Mutating a nanobody against a cysteine-rich VLP domain protein

The target is a cysteine-rich VLP domain-containing protein from Oscillospiraceae: MEFTEYIKIKQRMVKYNLKMRACMEDCGECAFHTQNNGLKCHCSDVELIDPELAENIVRQWAKEHPAKTYAQDFLSKFPKAPKDNYGTPAACRKTIYGGSCIDNADCEDCWNEPMEEDPAHE

The starting binder is a 122-residue nanobody: DVQLVESGGGLVQPGGSLRLSCAASGRTSSIANMGWFRQAPGKEREFIGAIFWENGVAYYALSEKGRFTISRDNSKNTLYLQMNSLRPEDTAVYYCAARNGPKFGEGKMDYWGQGTLVTVSS

Predicted complex (target, then binder):
Amino acid sequence: MEFTEYIKIKQRMVKYNLKMRACMEDCGECAFHTQNNGLKCHCSDVELIDPELAENIVRQWAKEHPAKTYAQDFLSKFPKAPKDNYGTPAACRKTIYGGSCIDNADCEDCWNEPMEEDPAHE
Amino acid sequence: DVQLVESGGGLVQPGGSLRLSCAASGRTSSIANMGWFRQAPGKEREFIGAIFWENGVAYYALSEKGRFTISRDNSKNTLYLQMNSLRPEDTAVYYCAARNGPKFGEGKMDYWGQGTLVTVSS
Repeated sequence: MEFTEYIKIKQRMVKYNLKMRACMEDCGECAFHTQNNGLKCHCSDVELIDPELAENIVRQWAKEHPAKTYAQDFLSKFPKAPKDNYGTPAACRKTIYGGSCIDNADCEDCWNEPMEEDPAHE
Repeated sequence: DVQLVESGGGLVQPGGSLRLSCAASGRTSSIANMGWFRQAPGKEREFIGAIFWENGVAYYALSEKGRFTISRDNSKNTLYLQMNSLRPEDTAVYYCAARNGPKFGEGKMDYWGQGTLVTVSS
């Protein structure tokens, strides 16, 4: 697992808030918490004590909580929005959400790009 | 649901070895992790170690000194605990446990076996 990918998944897992500089997830529910990590060490020590464990925790969590795509977010908000024959929203992803598609992706691939979930800000 | 049945407990002399088994049945495709715990008379239940079911990677409590090895046979849905150099202090009821999702530790297991008694006595 690439380091940037690891950190982004971990940020989503713990609901890290960049402004507060704190995890917003309930520590009792966090797999890294002292009571949950199996090592009985502080959550900040898991990566240094057992990096393979840390990677597997994050990998397993990501498998169970896939990142939401733009299409999923859009259709959850507008379930009756027009779609093409393959279920892709007829609207332009770039018009609705802004930005650009990776590598000139077609409409289906552009809509299926994962949303970057920003940590909560006040 | 998942059912867990431990076997292989018994009386063993100090310095001896014992291999415990935990057979999983039912909806086993939902299992993310399986692990071993023990409870000596008058003590709290103690985490020994666990295994990520998908890739077979094992991890152990920091207090574990390498006398115990966790493995699995995916084709038989069976978890193993190999215990070597047994001491009277290892006398306990040994429990198999399984979890759906990334959380570990005694408070995060979804399924428990009834336990198997291991007695280490001269």

The site combines a target helix carrying L53, N56, I57, Q60 and E64 with a neighbouring stretch from G28 to L39. The nanobody's CDR2 loop lies against the helix, while CDR3 reaches target E29 and N36.

Numbering is sequential along each chain, and residues belong to the binder unless marked as the target's. Each design mutates the template, meaning the best design so far. All structures and outcomes here are model predictions, not experimental results.

Design 1 combines V57L, G101Q, F104Y and K108E. In the template, V57 touches target E52, G101 grazes target E64, F104 shares a backbone hydrogen bond with target N36, and K108 forms a salt bridge with target E29. The mutations seem to disfavor the modelled complex. No reliable pose emerges, but repulsion between the new glutamate and target E29 may contribute.

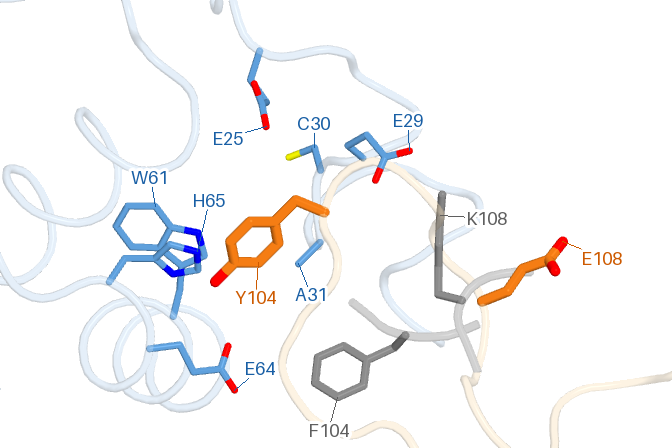
F104Y and K108E laid onto the template's pose, with old side chains gray, new ones orange, and target residues including E29 and W61 blue. Throughout, dashed lines are the polar contacts of just the one model drawn; a bond that most other predictions lack is treated as absent in the text.

Design 2 makes V57I, N100R, P102A and K103G. V57 meets target E52, N100 and P102 brush the helix, and K103 pairs with target E29. This variant is predicted to bind more weakly than the template. Its placement is uncertain, though losing a proline and adding a glycine could loosen CDR3.

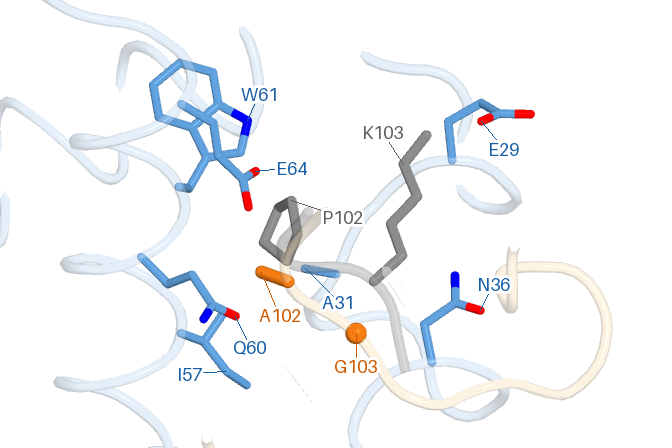
P102A and K103G near target E29, A31 and E64.

Design 3 carries N33T, N55T, P102A and K103I. N33 has no steady contact, N55 hydrogen-bonds to target N56, P102 skims the helix, and K103 holds its salt bridge. Introducing these mutations keeps predicted affinity about the same, and the template stays. The pose is unresolved, but the result suggests that the K103 salt bridge is dispensable.

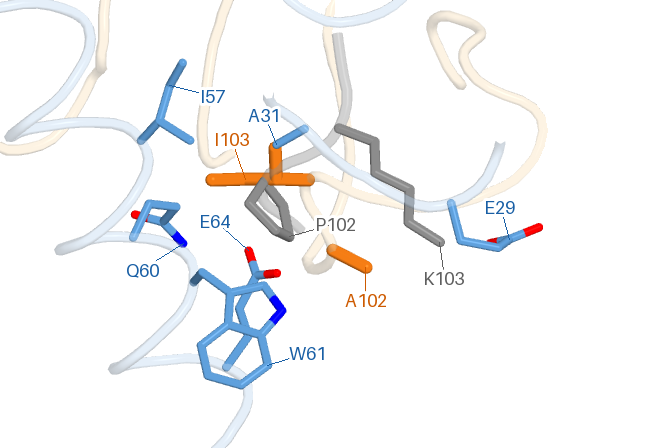
K103I and P102A beside target E29, I57 and W61.

Design 4 brings V57G, P102V, K103L and G107D. V57 rests on target E52, P102 only grazes target A31, I57, W61 and E64, K103 pairs with target E29, and G107 has no steady partner. The computed verdict is strongly affinity-enhancing, and this becomes the template.

V102 now nestles against target A31, I57, Q60, W61 and E64, and its backbone hydrogen-bonds to that glutamate. L103 lies across target E29, A31 and N36. K108 trades its hydrogen bond to target G28 for bonds to target N36 and the backbone of target Q35. G57 makes little contact and D107 nothing steady, so the likeliest explanation is that valine fits a partly hydrophobic patch while leucine covers its edge. No mutation is tested alone, however.

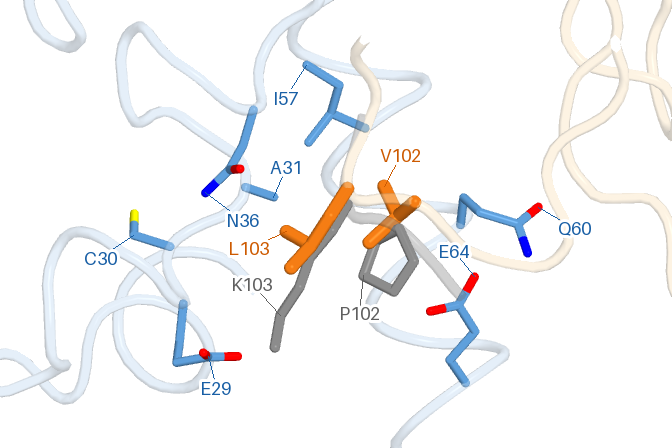
P102V and K103L among target E29, A31, N36, I57 and E64.

Design 5 pairs N55Q with V102F, changing the hydrogen-bond partner of target N56 and the valine beside target I57 and W61. The variant is predicted to be a far weaker binder than the template. It has no dependable pose; a phenyl ring may be too large for the valine's patch.

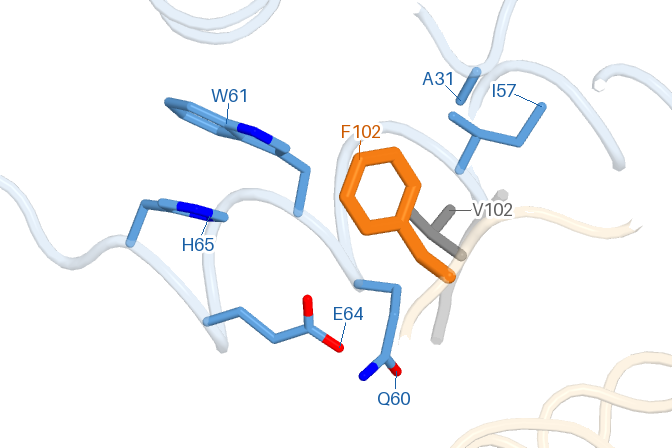
V102F with target A31, I57, W61 and E64.

Design 6 makes N55V and Y59T in CDR2, where N55 bonds to target N56 and Y59 leans on target L53. Computed affinity turns out much lower. The new contacts are unclear, but threonine probably covers the target leucine less well than a ring does.

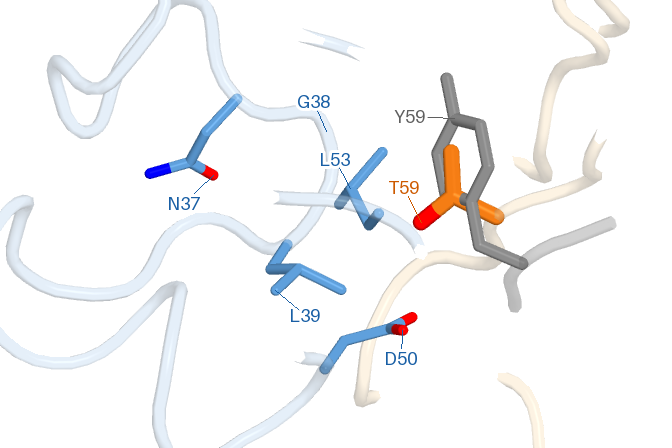
Y59T near target L39 and L53.

Design 7 combines S30D, V102A, L103S and K108G. S30 has no steady contact, V102 and L103 flank target A31, and K108 bonds to target Q35 and N36. In the model, the set strongly disfavors complex formation. No clear pose results, and shortening these CDR3 side chains plausibly costs both packing and hydrogen bonds.

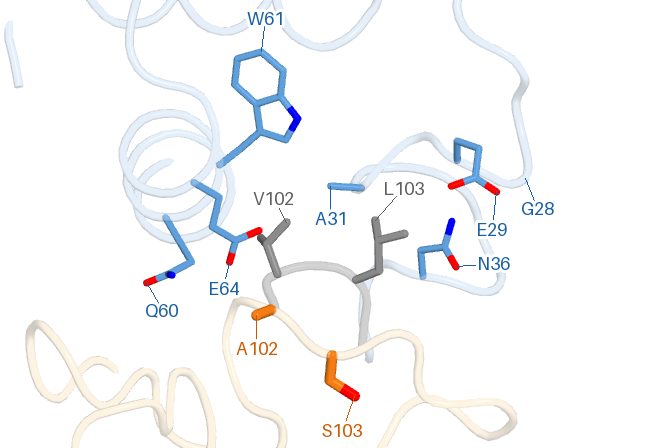
V102A and L103S laid onto the template's pose, near target A31, N36 and W61.

Design 8 carries N55T, G57I, L103G and E106I. N55 bonds to target N56, which G57 grazes, L103 covers target E29, A31 and N36, and E106 has no steady partner. Against the template, the variant is expected to bind far more weakly. Its position is uncertain, but glycine would leave the leucine's patch uncovered.

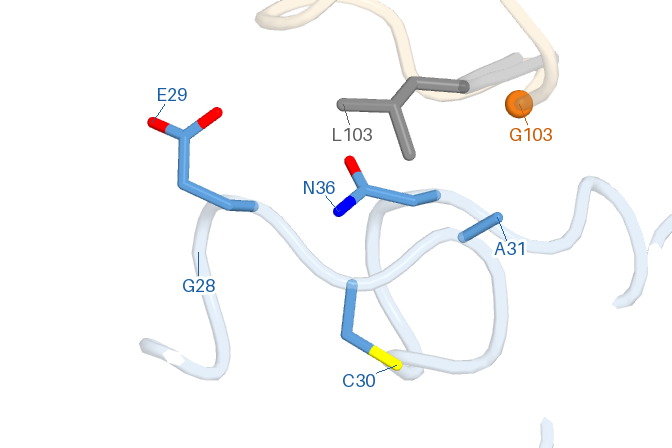
L103G beside target E29, A31 and N36.

Design 9 makes Y59V and G101L. Y59 sits on target L53, and G101 brushes target E64. Introducing the pair sharply lowers predicted affinity. Without a trustworthy pose, either the lost ring or crowding in CDR3 could be responsible.

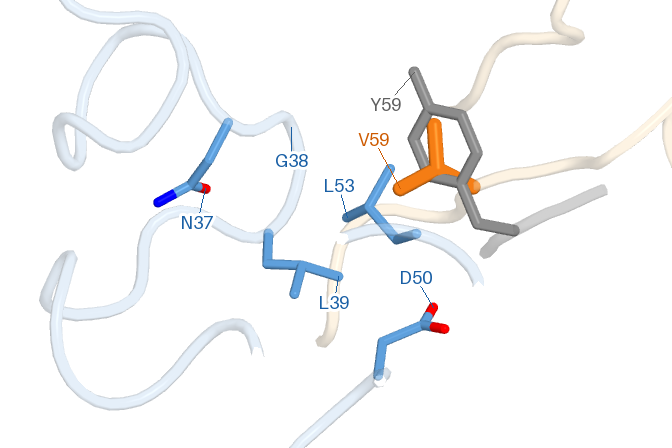
Y59V near target G38, L39 and L53.

Design 10 brings N33L, V102S, L103S and K108G. N33 has no steady contact, while the others span the site from target N36 to target W61. The prediction is strongly affinity-reducing. The geometry is unresolved, but small polar serines seem poor substitutes for valine and leucine here.

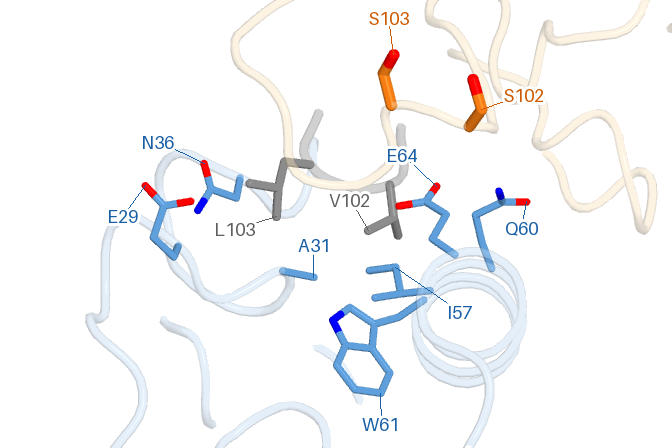
V102S and L103S laid onto the template's pose, by target A31, I57 and W61.

Design 11 pairs G57L with Y59L, where G57 skims target N56 and Y59 touches target L53. The variant is modelled as a much weaker binder. L57 reaches target E52 and N56, and L59 meets target G38 and L53, while F52 loses target Q60 and V102 loses target A31. The binder may have shifted, but it also gains contacts elsewhere, so these changes do not clearly explain the drop.

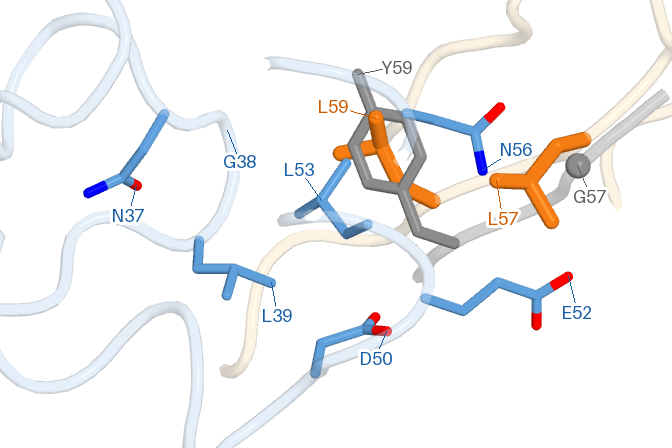
Y59L and G57L with target G38, E52, L53 and N56.

Design 12 makes N55Y and Y59W, replacing the hydrogen-bond partner of target N56 and the ring on target L53. Predicted affinity comes out higher, and both mutations join the template. Y55 lies along target N56, R59 and Q60, and W59 spans target L39 and L53, although framework F47 loses contact with target G38. Larger aromatic surfaces probably help by covering more of the helix and bridging the target leucines, but their separate shares are unknown.

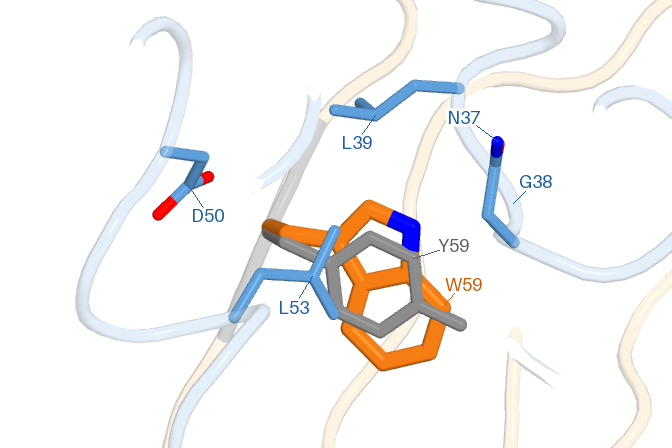
Y59W beside target G38, L39 and L53.

Design 13 combines F52V and F104Y. F52 covers target L53, N56, I57 and Q60, while F104 touches target G38 and bonds to the backbone of target N36. The pair seems to strongly disfavor the modelled complex. No firm pose emerges; valine may cover too little helix, or the added hydroxyl may fit poorly against the target loop.

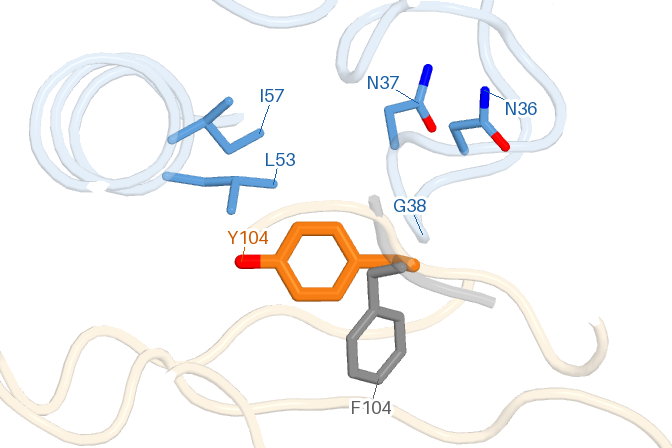
F104Y near target N36, G38 and I57.

Design 14 carries Y55T, V102P, L103I and D110E. Y55 and V102 lie against the helix, L103 covers target E29, A31 and N36, and D110 has no steady contact. The variant is predicted to bind far more weakly than the template. T55 only grazes target N56, P102 loses the packing on target W61 and E64 and the backbone hydrogen bond, and I103 loses target E29. Proline lacks a backbone NH, which could explain the missing bond. A new hydrogen bond from N33 to target Q60 apparently cannot compensate.

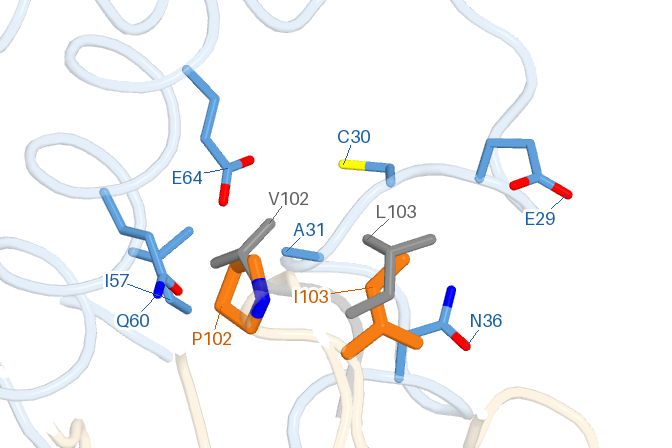
V102P and L103I among target E29, A31, Q60 and E64.

Design 15 makes F52K and G105Y. F52 rests on the helix around target L53 and I57, and G105 brushes target Q35. Introducing them greatly lowers computed affinity. The pose is uncertain, but a charge beside hydrophobic residues and extra bulk in CDR3 are both plausible costs.

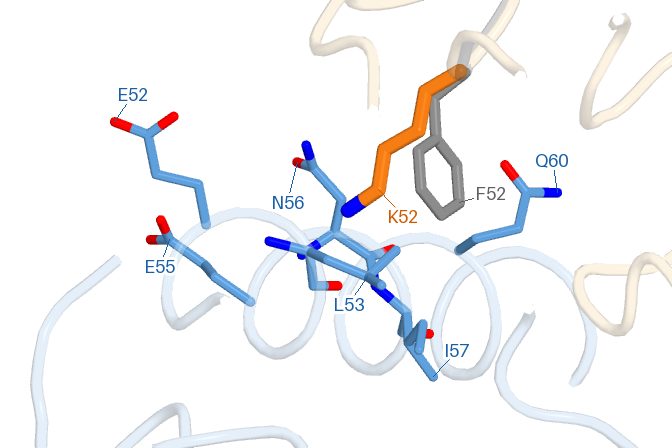
F52K laid onto the template's pose, near target L53, N56 and I57.

Design 16 pairs W59F with V102K. W59 bridges target L39 and L53, and V102 occupies the patch by target W61. The modelled effect is strongly affinity-reducing. No reliable placement is found, though a long, charged lysine probably suits that patch poorly, even with target E64 nearby.

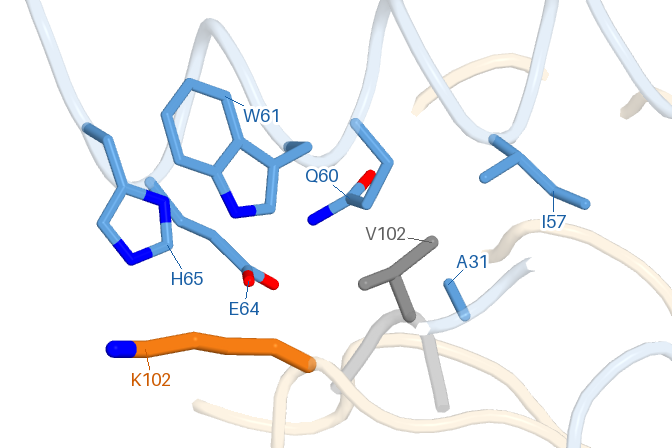
V102K with target I57, W61 and E64.

Design 17 brings T28I, S30D, W59Y and V102P. T28 and S30 have no steady contacts, W59 covers the target leucines, and V102 bonds to target E64. The variant is expected to be a far weaker binder. Its contacts are unresolved, but restoring the starting residues at 59 and 102 likely gives up packing.

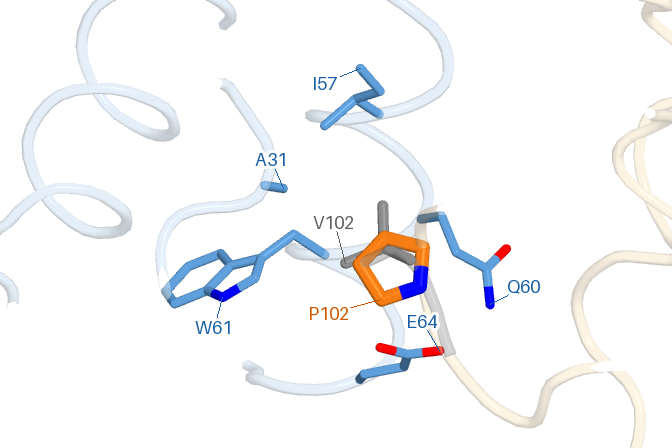
V102P beside target A31, W61 and E64.

Design 18 combines Y55T, G57V, L103I and K108G. Y55 lies along the helix, G57 grazes target N56, and L103 and K108 both engage target N36. Predicted affinity ends up much lower. There is no clear pose, though losing the tyrosine's surface and the lysine's hydrogen bonds could account for it.

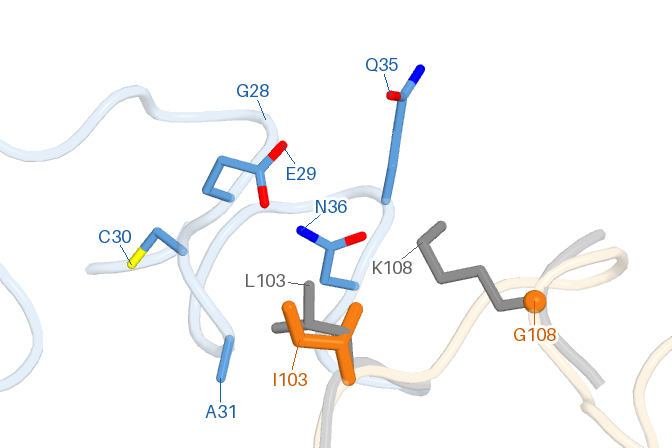
L103I and K108G near target E29, Q35 and N36.

The best overall is design 12, which carries N55Y, V57G, Y59W, P102V, K103L and G107D: DVQLVESGGGLVQPGGSLRLSCAASGRTSSIANMGWFRQAPGKEREFIGAIFWEYGGAWYALSEKGRFTISRDNSKNTLYLQMNSLRPEDTAVYYCAARNGVLFGEDKMDYWGQGTLVTVSS

It is predicted to bind far better than the starting nanobody, with moderate confidence in its interface.

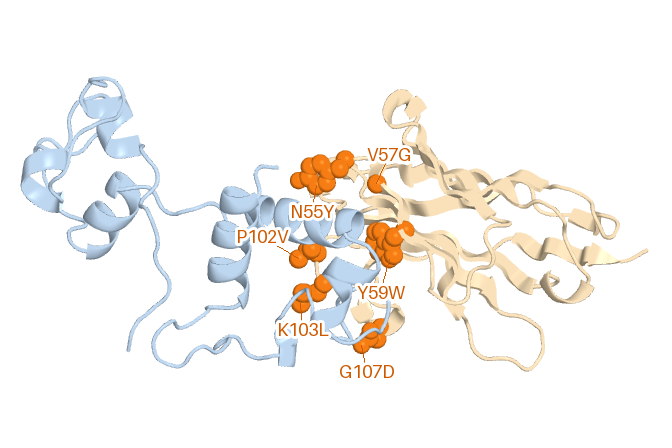
The final complex, with the target pale blue, the binder pale orange and side chains that differ from the start as orange spheres.

For this target, the predictions favor aliphatic side chains in CDR3 and broad aromatics in CDR2. A compact valine at 102 suits the patch around target A31, I57 and W61, with leucine at 103 beside it. F104 and K108 hold the loop around target N36 through hydrogen bonds. F52 and Y55 cover the helix, W59 bridges target L39 and L53, and E54 keeps a salt bridge with target K63.

The predictions go against designs that make 102 tiny, polar, bulky or proline, shrink 103, remove the lysine at 108, enlarge G57, or strip the rings from 52, 55 and 59. Since mutations always come in groups, these preferences are best supported as a combination.